# Minibinder variants against a Rieske 2Fe-2S protein

The target was a Rieske 2Fe-2S family protein from Pseudomonadota. Its site lay mostly near the N-terminus, across stretches of strand and a short helix between them.

Target sequence: MAFEDVCKQNLIAEGEVVPCKVGDKEIVIMWADGGEPKAYEARCPHEGVSLGQGDFNGRILYCIAHGWVFDGRCGKSLQPAGWQMKEYPMRVQNGIVQVDITG

Starting minibinder, 79 residues: SRAARARYYRRRLREYIKMAKSEPLSDQDARIIMRLIGKARNFALSGGEPDELIIELAEELEATMIVVIAEMEAKKAAQ

All structures and binding outcomes here were computed by a model, and none was measured.

At the start, binder Tyr16 and Met19 on helix 1 joined Ile32 and Ile33 on helix 2 around target Leu11. The binder's connecting loop lay against target Lys8, while helix 2 also met the target strand running from Glu16 to Lys21. Each mutant was made from the working design, the best so far, and its swaps were kept only if it ranked higher.

1. The modeled complex suggested that glutamate in place of Leu25, with phenylalanine in place of Asp29, loosened binding. Leu25 in the binder's loop had rested against target Lys8, while Asp29 on helix 2 had hydrogen-bonded to that lysine's backbone and touched target Leu11. Phenylalanine's side chain cannot make that bond, but the mutant had no reliable pose, and neither swap could be singled out.

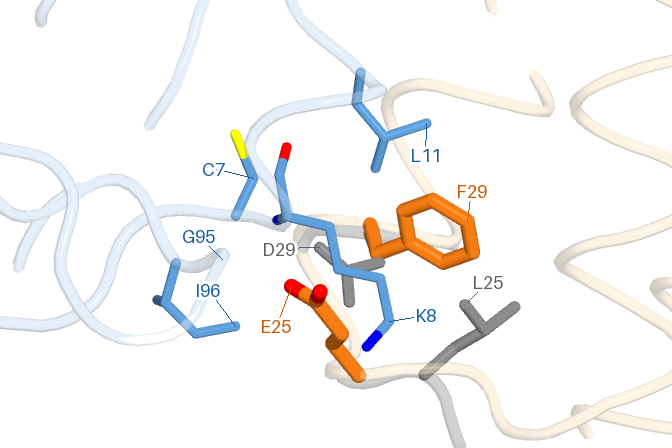
Glutamate in place of Leu25 and phenylalanine in place of Asp29, overlaid on the earlier pose, with old side chains gray, new ones orange and target residues, including Lys8 and Leu11, blue. Throughout, dashed lines are the polar contacts of just the one model drawn; a bond that most other predictions lack is treated as absent in the text.

2. In silico, tyrosine in place of Gln28 lowered affinity. From helix 2, the glutamine had lain against target Cys20 and hydrogen-bonded to the backbone of target Lys21. The mutant could not be placed with confidence, but a rigid ring plausibly fitted poorly where a slim amide had approached the strand.

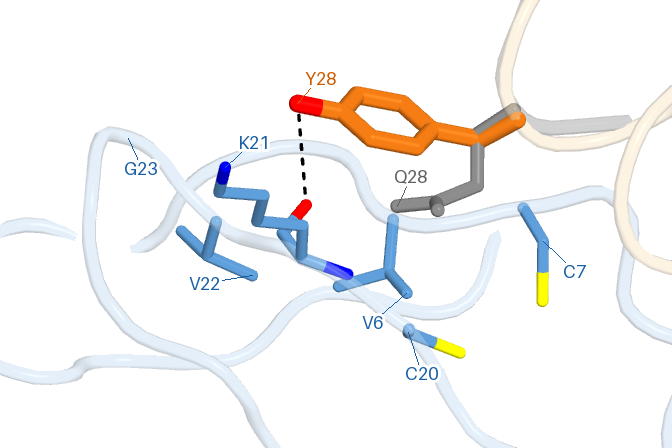
Tyrosine in place of Gln28, with target Val6, Cys20 and Lys21.

3. When glutamine was introduced in place of Arg31, predicted binding became far tighter, and this became the working design. Neither residue at this helix 2 position held a steady target contact. Nearby, binder Gln28 gained a hydrogen bond to the backbone of target Val6, and binder Arg35 moved its backbone bond from target Gly52 to Pro19. Removing a long, charged neighbor may have let them settle, though these shifts hardly explained so large a gain.

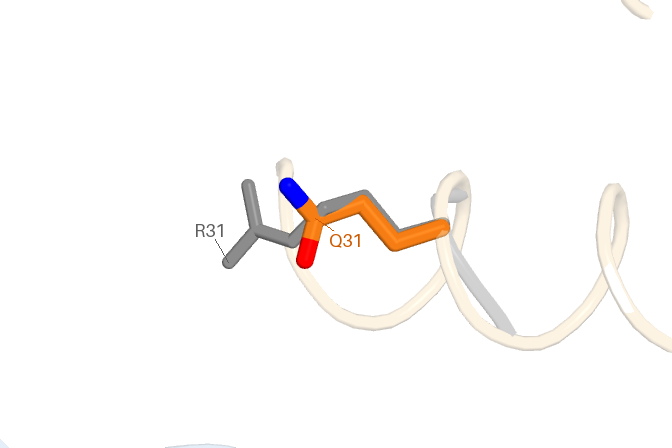
Glutamine in place of Arg31, with no target residue near enough to draw.

4. Grafting on tyrosine in place of Ile33 and methionine in place of Lys39 greatly loosened the modeled grip. On helix 2, Ile33 had packed against target Leu11, and Lys39 had formed a salt bridge with target Glu16. No trustworthy pose emerged, so crowding at the leucine, loss of the charge pair, or both could have been responsible.

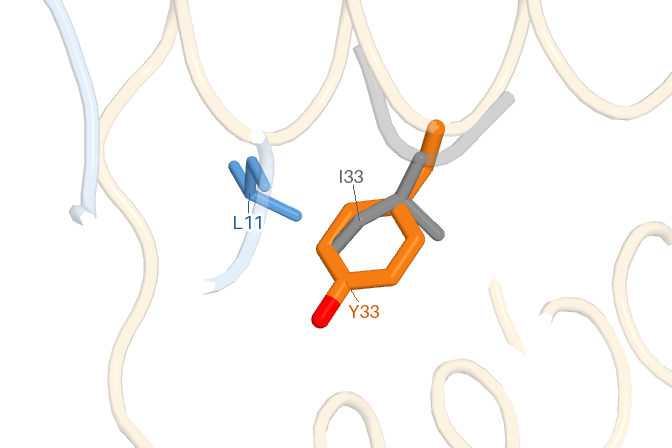
Tyrosine in place of Ile33, with target Leu11.

5. With glutamate in place of Leu25 alone, the computed interaction was strongly disfavored. The leucine had packed against target Lys8, and the mutant found no convincing pose. An acid beside a lysine might look attractive, but much of lysine's side chain is hydrocarbon, and this loop position probably needed to offer it a nonpolar surface.

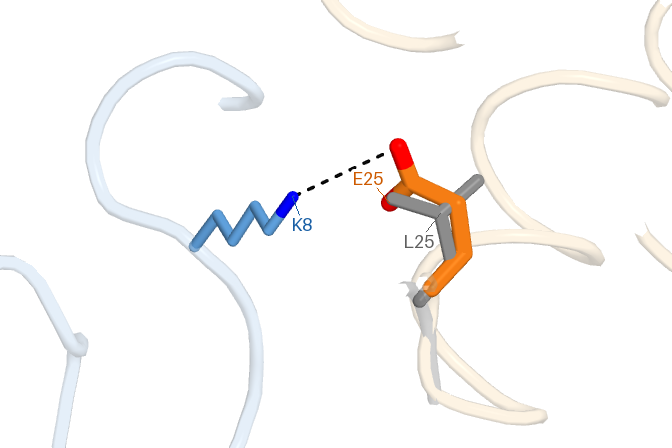
Glutamate in place of Leu25, with target Lys8.

6. The modeled complex indicated that histidine in place of Leu25 weakened binding. A hydrogen bond replaced the packing against target Lys8, and binder Asp29 gained a salt bridge to the same lysine. However, binder Met19 lost contact with target Lys8 and Asn10. The new polar links apparently did not repay the lost nonpolar fit.

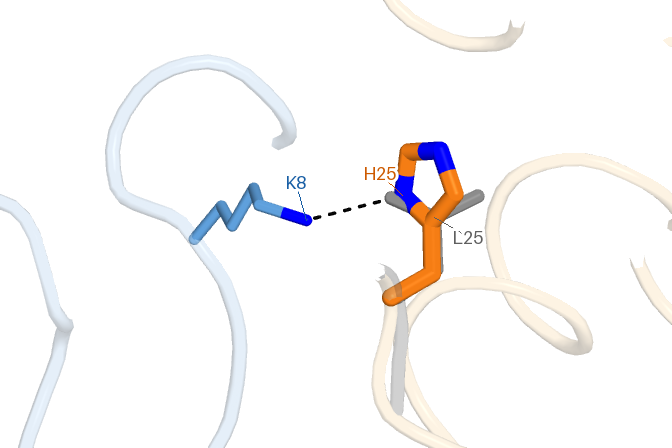
Histidine in place of Leu25, with target Lys8.

7. In silico, asparagine in place of Gln28 raised affinity, and the swap was carried forward. One methylene shorter, it kept the backbone hydrogen bonds to target Val6 and Lys21 and the contact with Cys20, giving up only the packing against Lys21. Binder Ile32 now reached target Cys20, binder Gln31 bonded to the backbone of target Pro19, and binder Arg35 shifted its bond from there to target Val17. The shorter amide may have seated helix 2 closer to the strand.

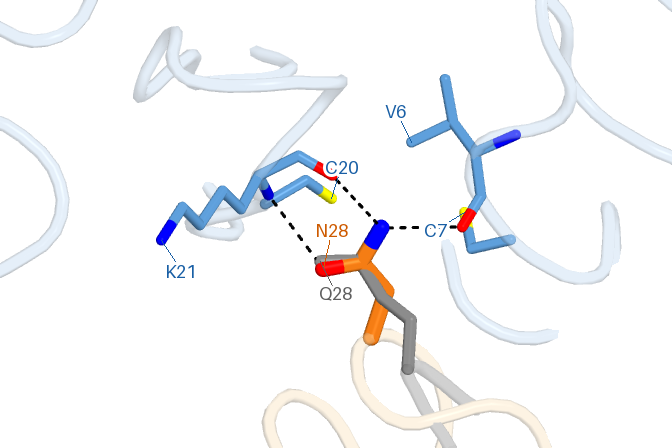
Asparagine in place of Gln28, with target Val6, Cys20 and Lys21.

8. Introducing glycine in place of Leu25 gave far looser predicted binding. With no side chain, the position only grazed target Lys8, and a new bond from binder Arg35 to the backbone of target Gly54 did not compensate. As with glutamate and histidine, losing leucine's nonpolar bulk seemed the likely cost, perhaps compounded here by a floppier loop.

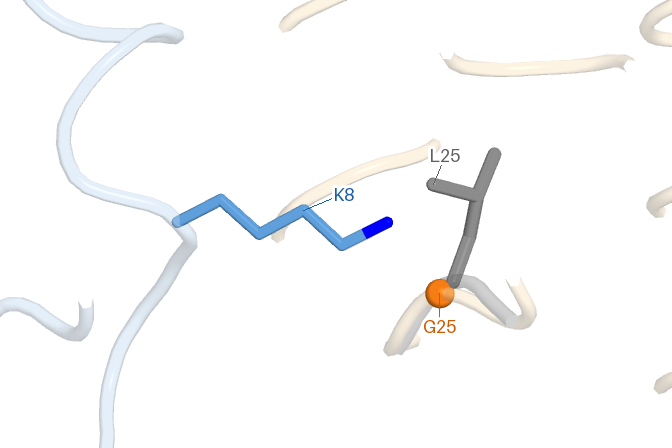
Glycine in place of Leu25, with target Lys8.

9. Grafting lysine in place of Arg12 onto the working design left its modeled grip about the same. The helix 1 arginine had only brushed target Asn10 through Ala13, and lysine skimmed just the ends of that stretch. The charge was conserved, and there was little contact to lose.

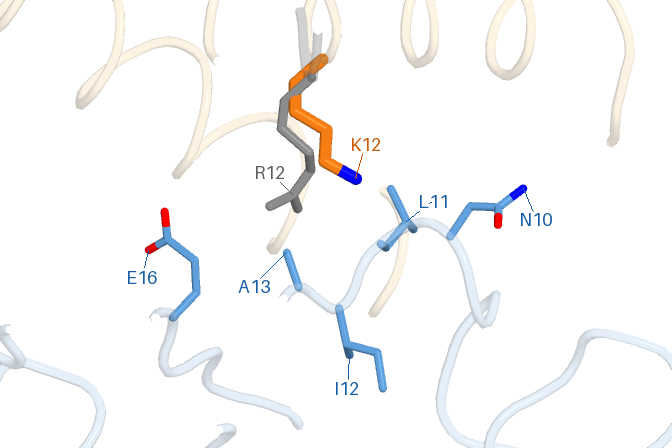
Lysine in place of Arg12, with target Asn10, Ala13 and Glu16.

10. With isoleucine in place of Tyr8 and glutamate in place of Asn28, the predicted interaction was heavily disfavored. On helix 1, Tyr8 had touched target Ala13 and hydrogen-bonded to target Glu16, which isoleucine scarcely reached. Binder Glu28 kept the backbone bond to target Lys21 but lost the one to Val6, perhaps because a carboxylate lacks the amide's donor. Binder Ile32 also left target Val18. New salt bridges from binder Arg5 and Arg12 to target Asp55 and Glu16, respectively, did not rescue the pair, whose effects could not be separated.

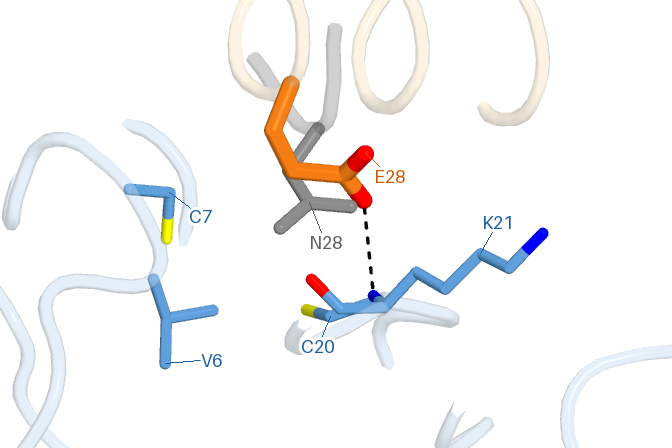
Glutamate in place of Asn28, with target Val6, Cys20 and Lys21.

11. The modeled complex suggested that serine in place of Arg35 made little difference to binding. Serine still touched target Pro19 but lacked arginine's bonds to the backbone of target Val17 and Gly52. Binder Lys39 picked up the Val17 bond, possibly offsetting that loss. Binder Gln31 also lost its bond to target Pro19, and binder Leu25 its packing against target Lys8, without evident cost.

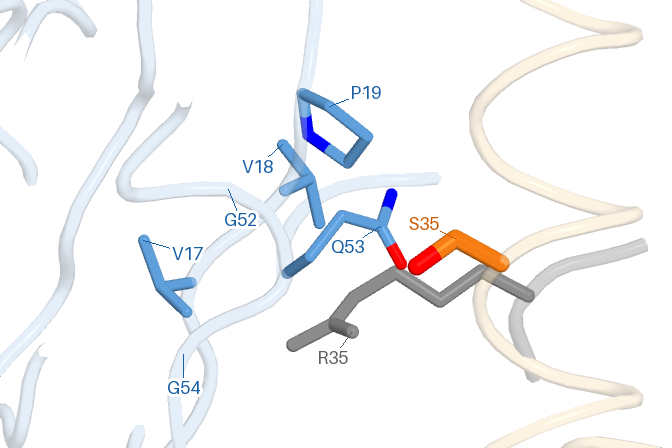
Serine in place of Arg35, with target Val17, Pro19 and Gly52.

12. In silico, valine in place of Arg12 left affinity essentially unaltered. Arginine's glancing contacts disappeared, as did the hydrogen bond from binder Tyr8 to target Glu16, while binder Glu15 and Tyr16 gained contacts with target Asn10. Helix 1 seemed to have made an even trade.

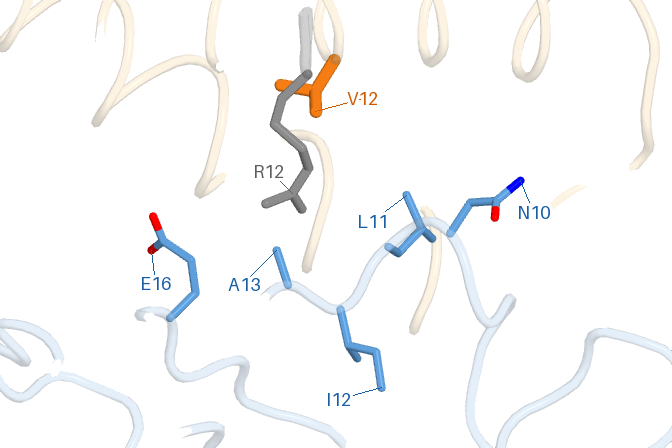
Valine in place of Arg12, with target Asn10, Ala13 and Glu16.

13. When leucine was introduced in place of Arg35, predicted binding held steady. Leucine stayed against target Pro19, and this time nothing replaced the backbone bonds to target Val17 and Gly52. Those bonds therefore appeared to contribute little on balance.

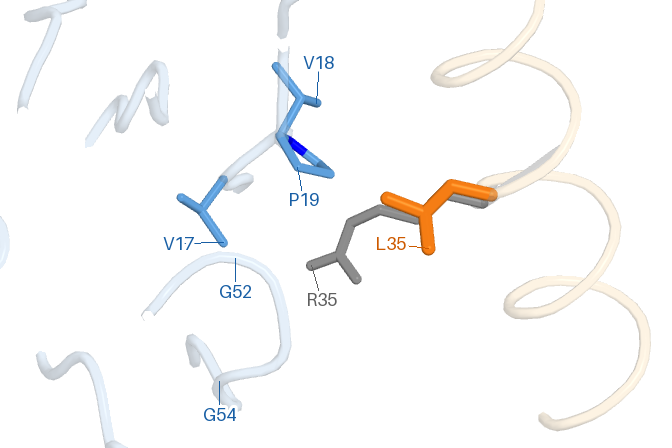
Leucine in place of Arg35, with target Val17, Pro19 and Gly52.

14. Grafting on glutamate in place of Met19 and arginine in place of Lys39 loosened the computed grip. The methionine had packed against target Lys8 and Leu11. Glutamate instead formed a salt bridge with that lysine and a hydrogen bond with target Asn10, leaving the leucine, and binder Glu23 stopped packing against the lysine. Since binder Arg39 preserved the salt bridge to target Glu16, lost nonpolar contact at position 19 was the likelier cause, though neither swap was tested alone.

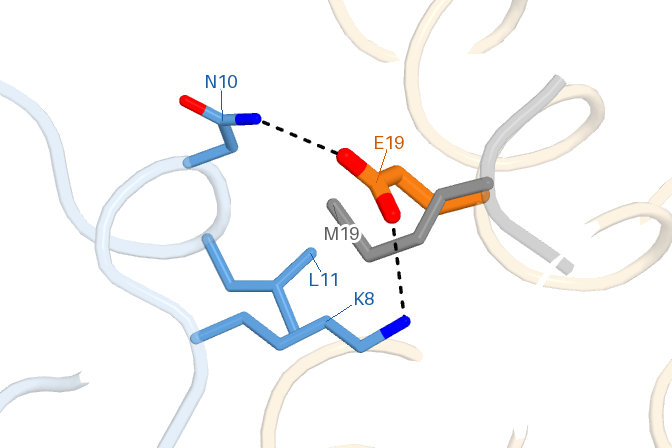
Glutamate in place of Met19, with target Lys8, Asn10 and Leu11.

15. With tryptophan in place of Tyr16 and phenylalanine in place of Asn28, the modeled interaction was strongly disfavored. Binder Tyr16 had lain against target Leu11 and bonded to its backbone, while binder Asn28 had bridged target Val6 and Lys21. The mutant's pose was too uncertain to interpret. Phenylalanine echoed the earlier tyrosine at position 28, but the larger tryptophan could also have hurt.

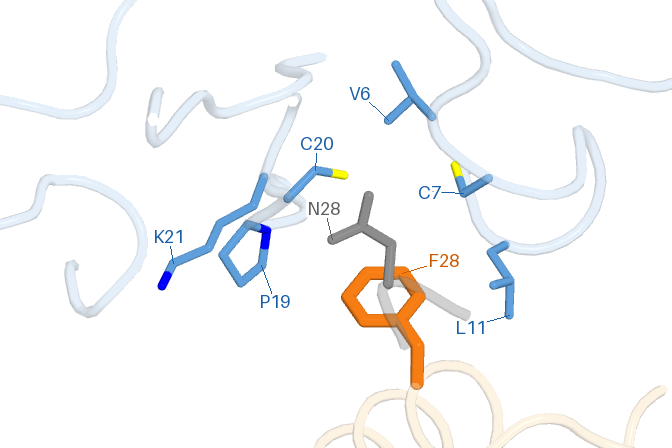
Phenylalanine in place of Asn28, with target Val6, Cys20 and Lys21.

16. The modeled complex suggested that aspartate in place of Tyr8, with serine in place of Arg10, tightened binding, and both entered the working design. Tyrosine's contacts with target Ala13 and Glu16 vanished, and binder position 10, also on helix 1, had no steady contact before or after. Binder Arg12 now formed a salt bridge with target Glu16, and binder Glu15 bonded to and packed against target Asn10, although binder Ile32 left target Cys20. The benefit thus looked indirect and could not be assigned to either swap.

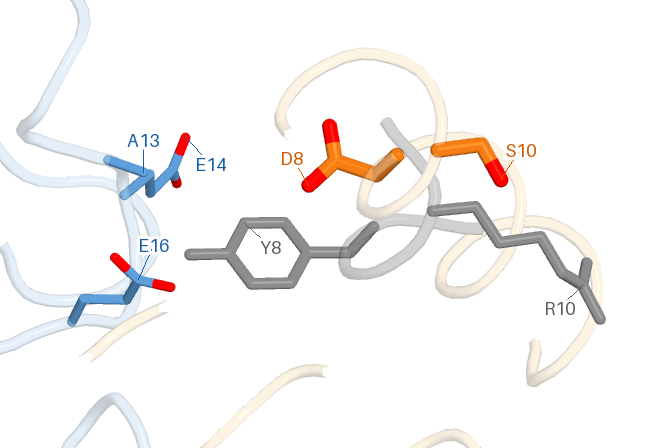
Aspartate in place of Tyr8 and serine in place of Arg10, with target Ala13, Glu14 and Glu16.

17. In silico, threonine in place of Asp8 did not appreciably alter affinity. Neither residue made lasting contact with the target, and the result suggested that the preceding gain did not require a negative charge here.

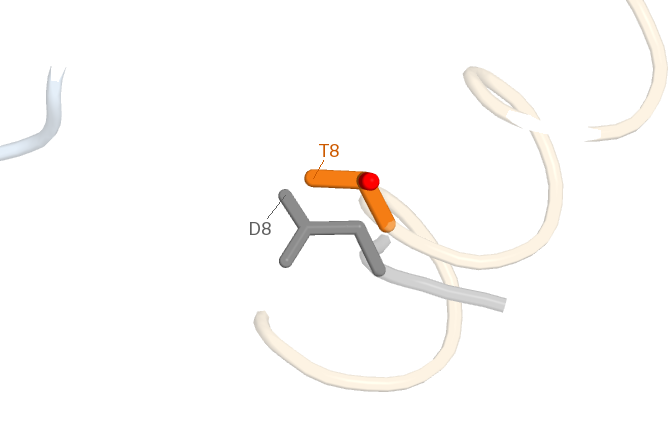
Threonine in place of Asp8, with no target residue near enough to draw.

18. Introducing histidine in place of Gln31 left predicted binding about level. Glutamine's hydrogen bond to the backbone of target Pro19 was lost, and histidine made no persistent contact of its own, so that bond seemed dispensable.

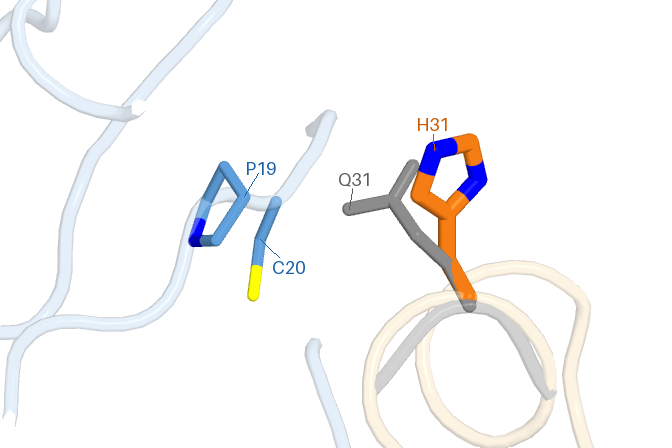
Histidine in place of Gln31, with target Pro19 and Cys20.

19. Grafting tryptophan in place of Asn28 onto the working design greatly weakened its predicted grip. The ring lay against target Cys20 and Lys21, but the backbone bonds to target Val6 and Lys21 were gone, as was the bond from binder Gln31 to target Pro19. Aromatic bulk apparently could not substitute for a compact amide.

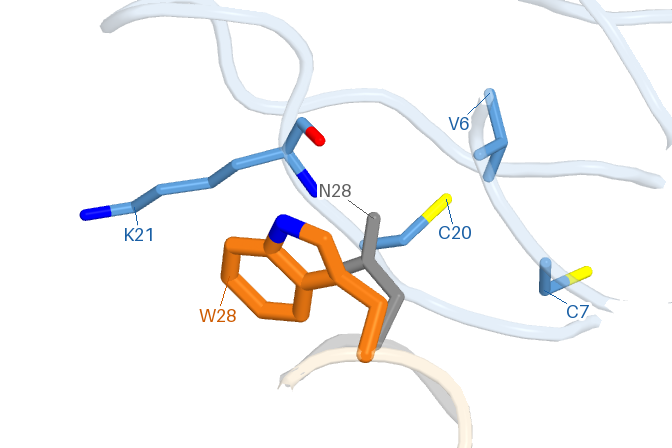
Tryptophan in place of Asn28, with target Val6, Cys20 and Lys21.

The best design overall carried aspartate in place of Tyr8, serine in place of Arg10, asparagine in place of Gln28 and glutamine in place of Arg31. It ranked far above the start, with a confidently predicted interface.

Final sequence: SRAARARDYSRRLREYIKMAKSEPLSDNDAQIIMRLIGKARNFALSGGEPDELIIELAEELEATMIVVIAEMEAKKAAQ

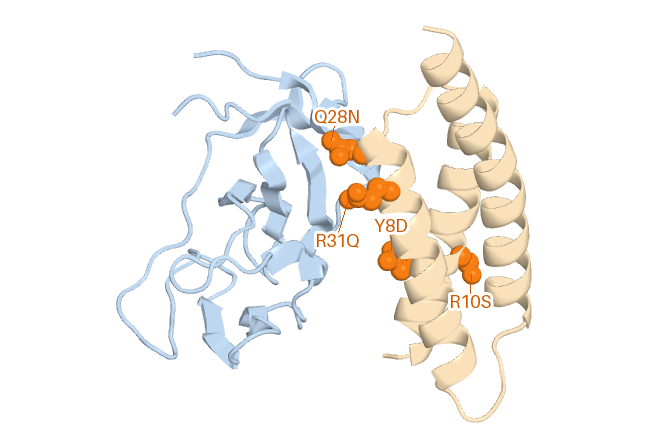
The whole final complex, with the target pale blue, the binder pale orange and side chains that differ from the start as orange spheres.

The predictions favored nonpolar cover for target Lys8 and Leu11. Leucine at binder position 25 outranked glutamate, histidine and glycine. Binder Tyr16, Met19, Asp29, Ile32 and Ile33 surrounded target Leu11, though their individual importance remained uncertain, since Ile32 was never varied and the others changed only in double mutants. Around this core, binder Glu23 paired with target Lys8, and binder Arg12 and Lys39 with target Glu16.

At binder position 28, the predictions favored a short amide bonded to the backbone of both target Val6 and Lys21. Binder position 31 did better with glutamine than arginine and also accepted histidine, while positions 12 and 35 tolerated the swaps tried. The changes they argued against were aromatic rings at position 28, possibly an acid there, and trading nonpolar packing around target Lys8 for polar contacts.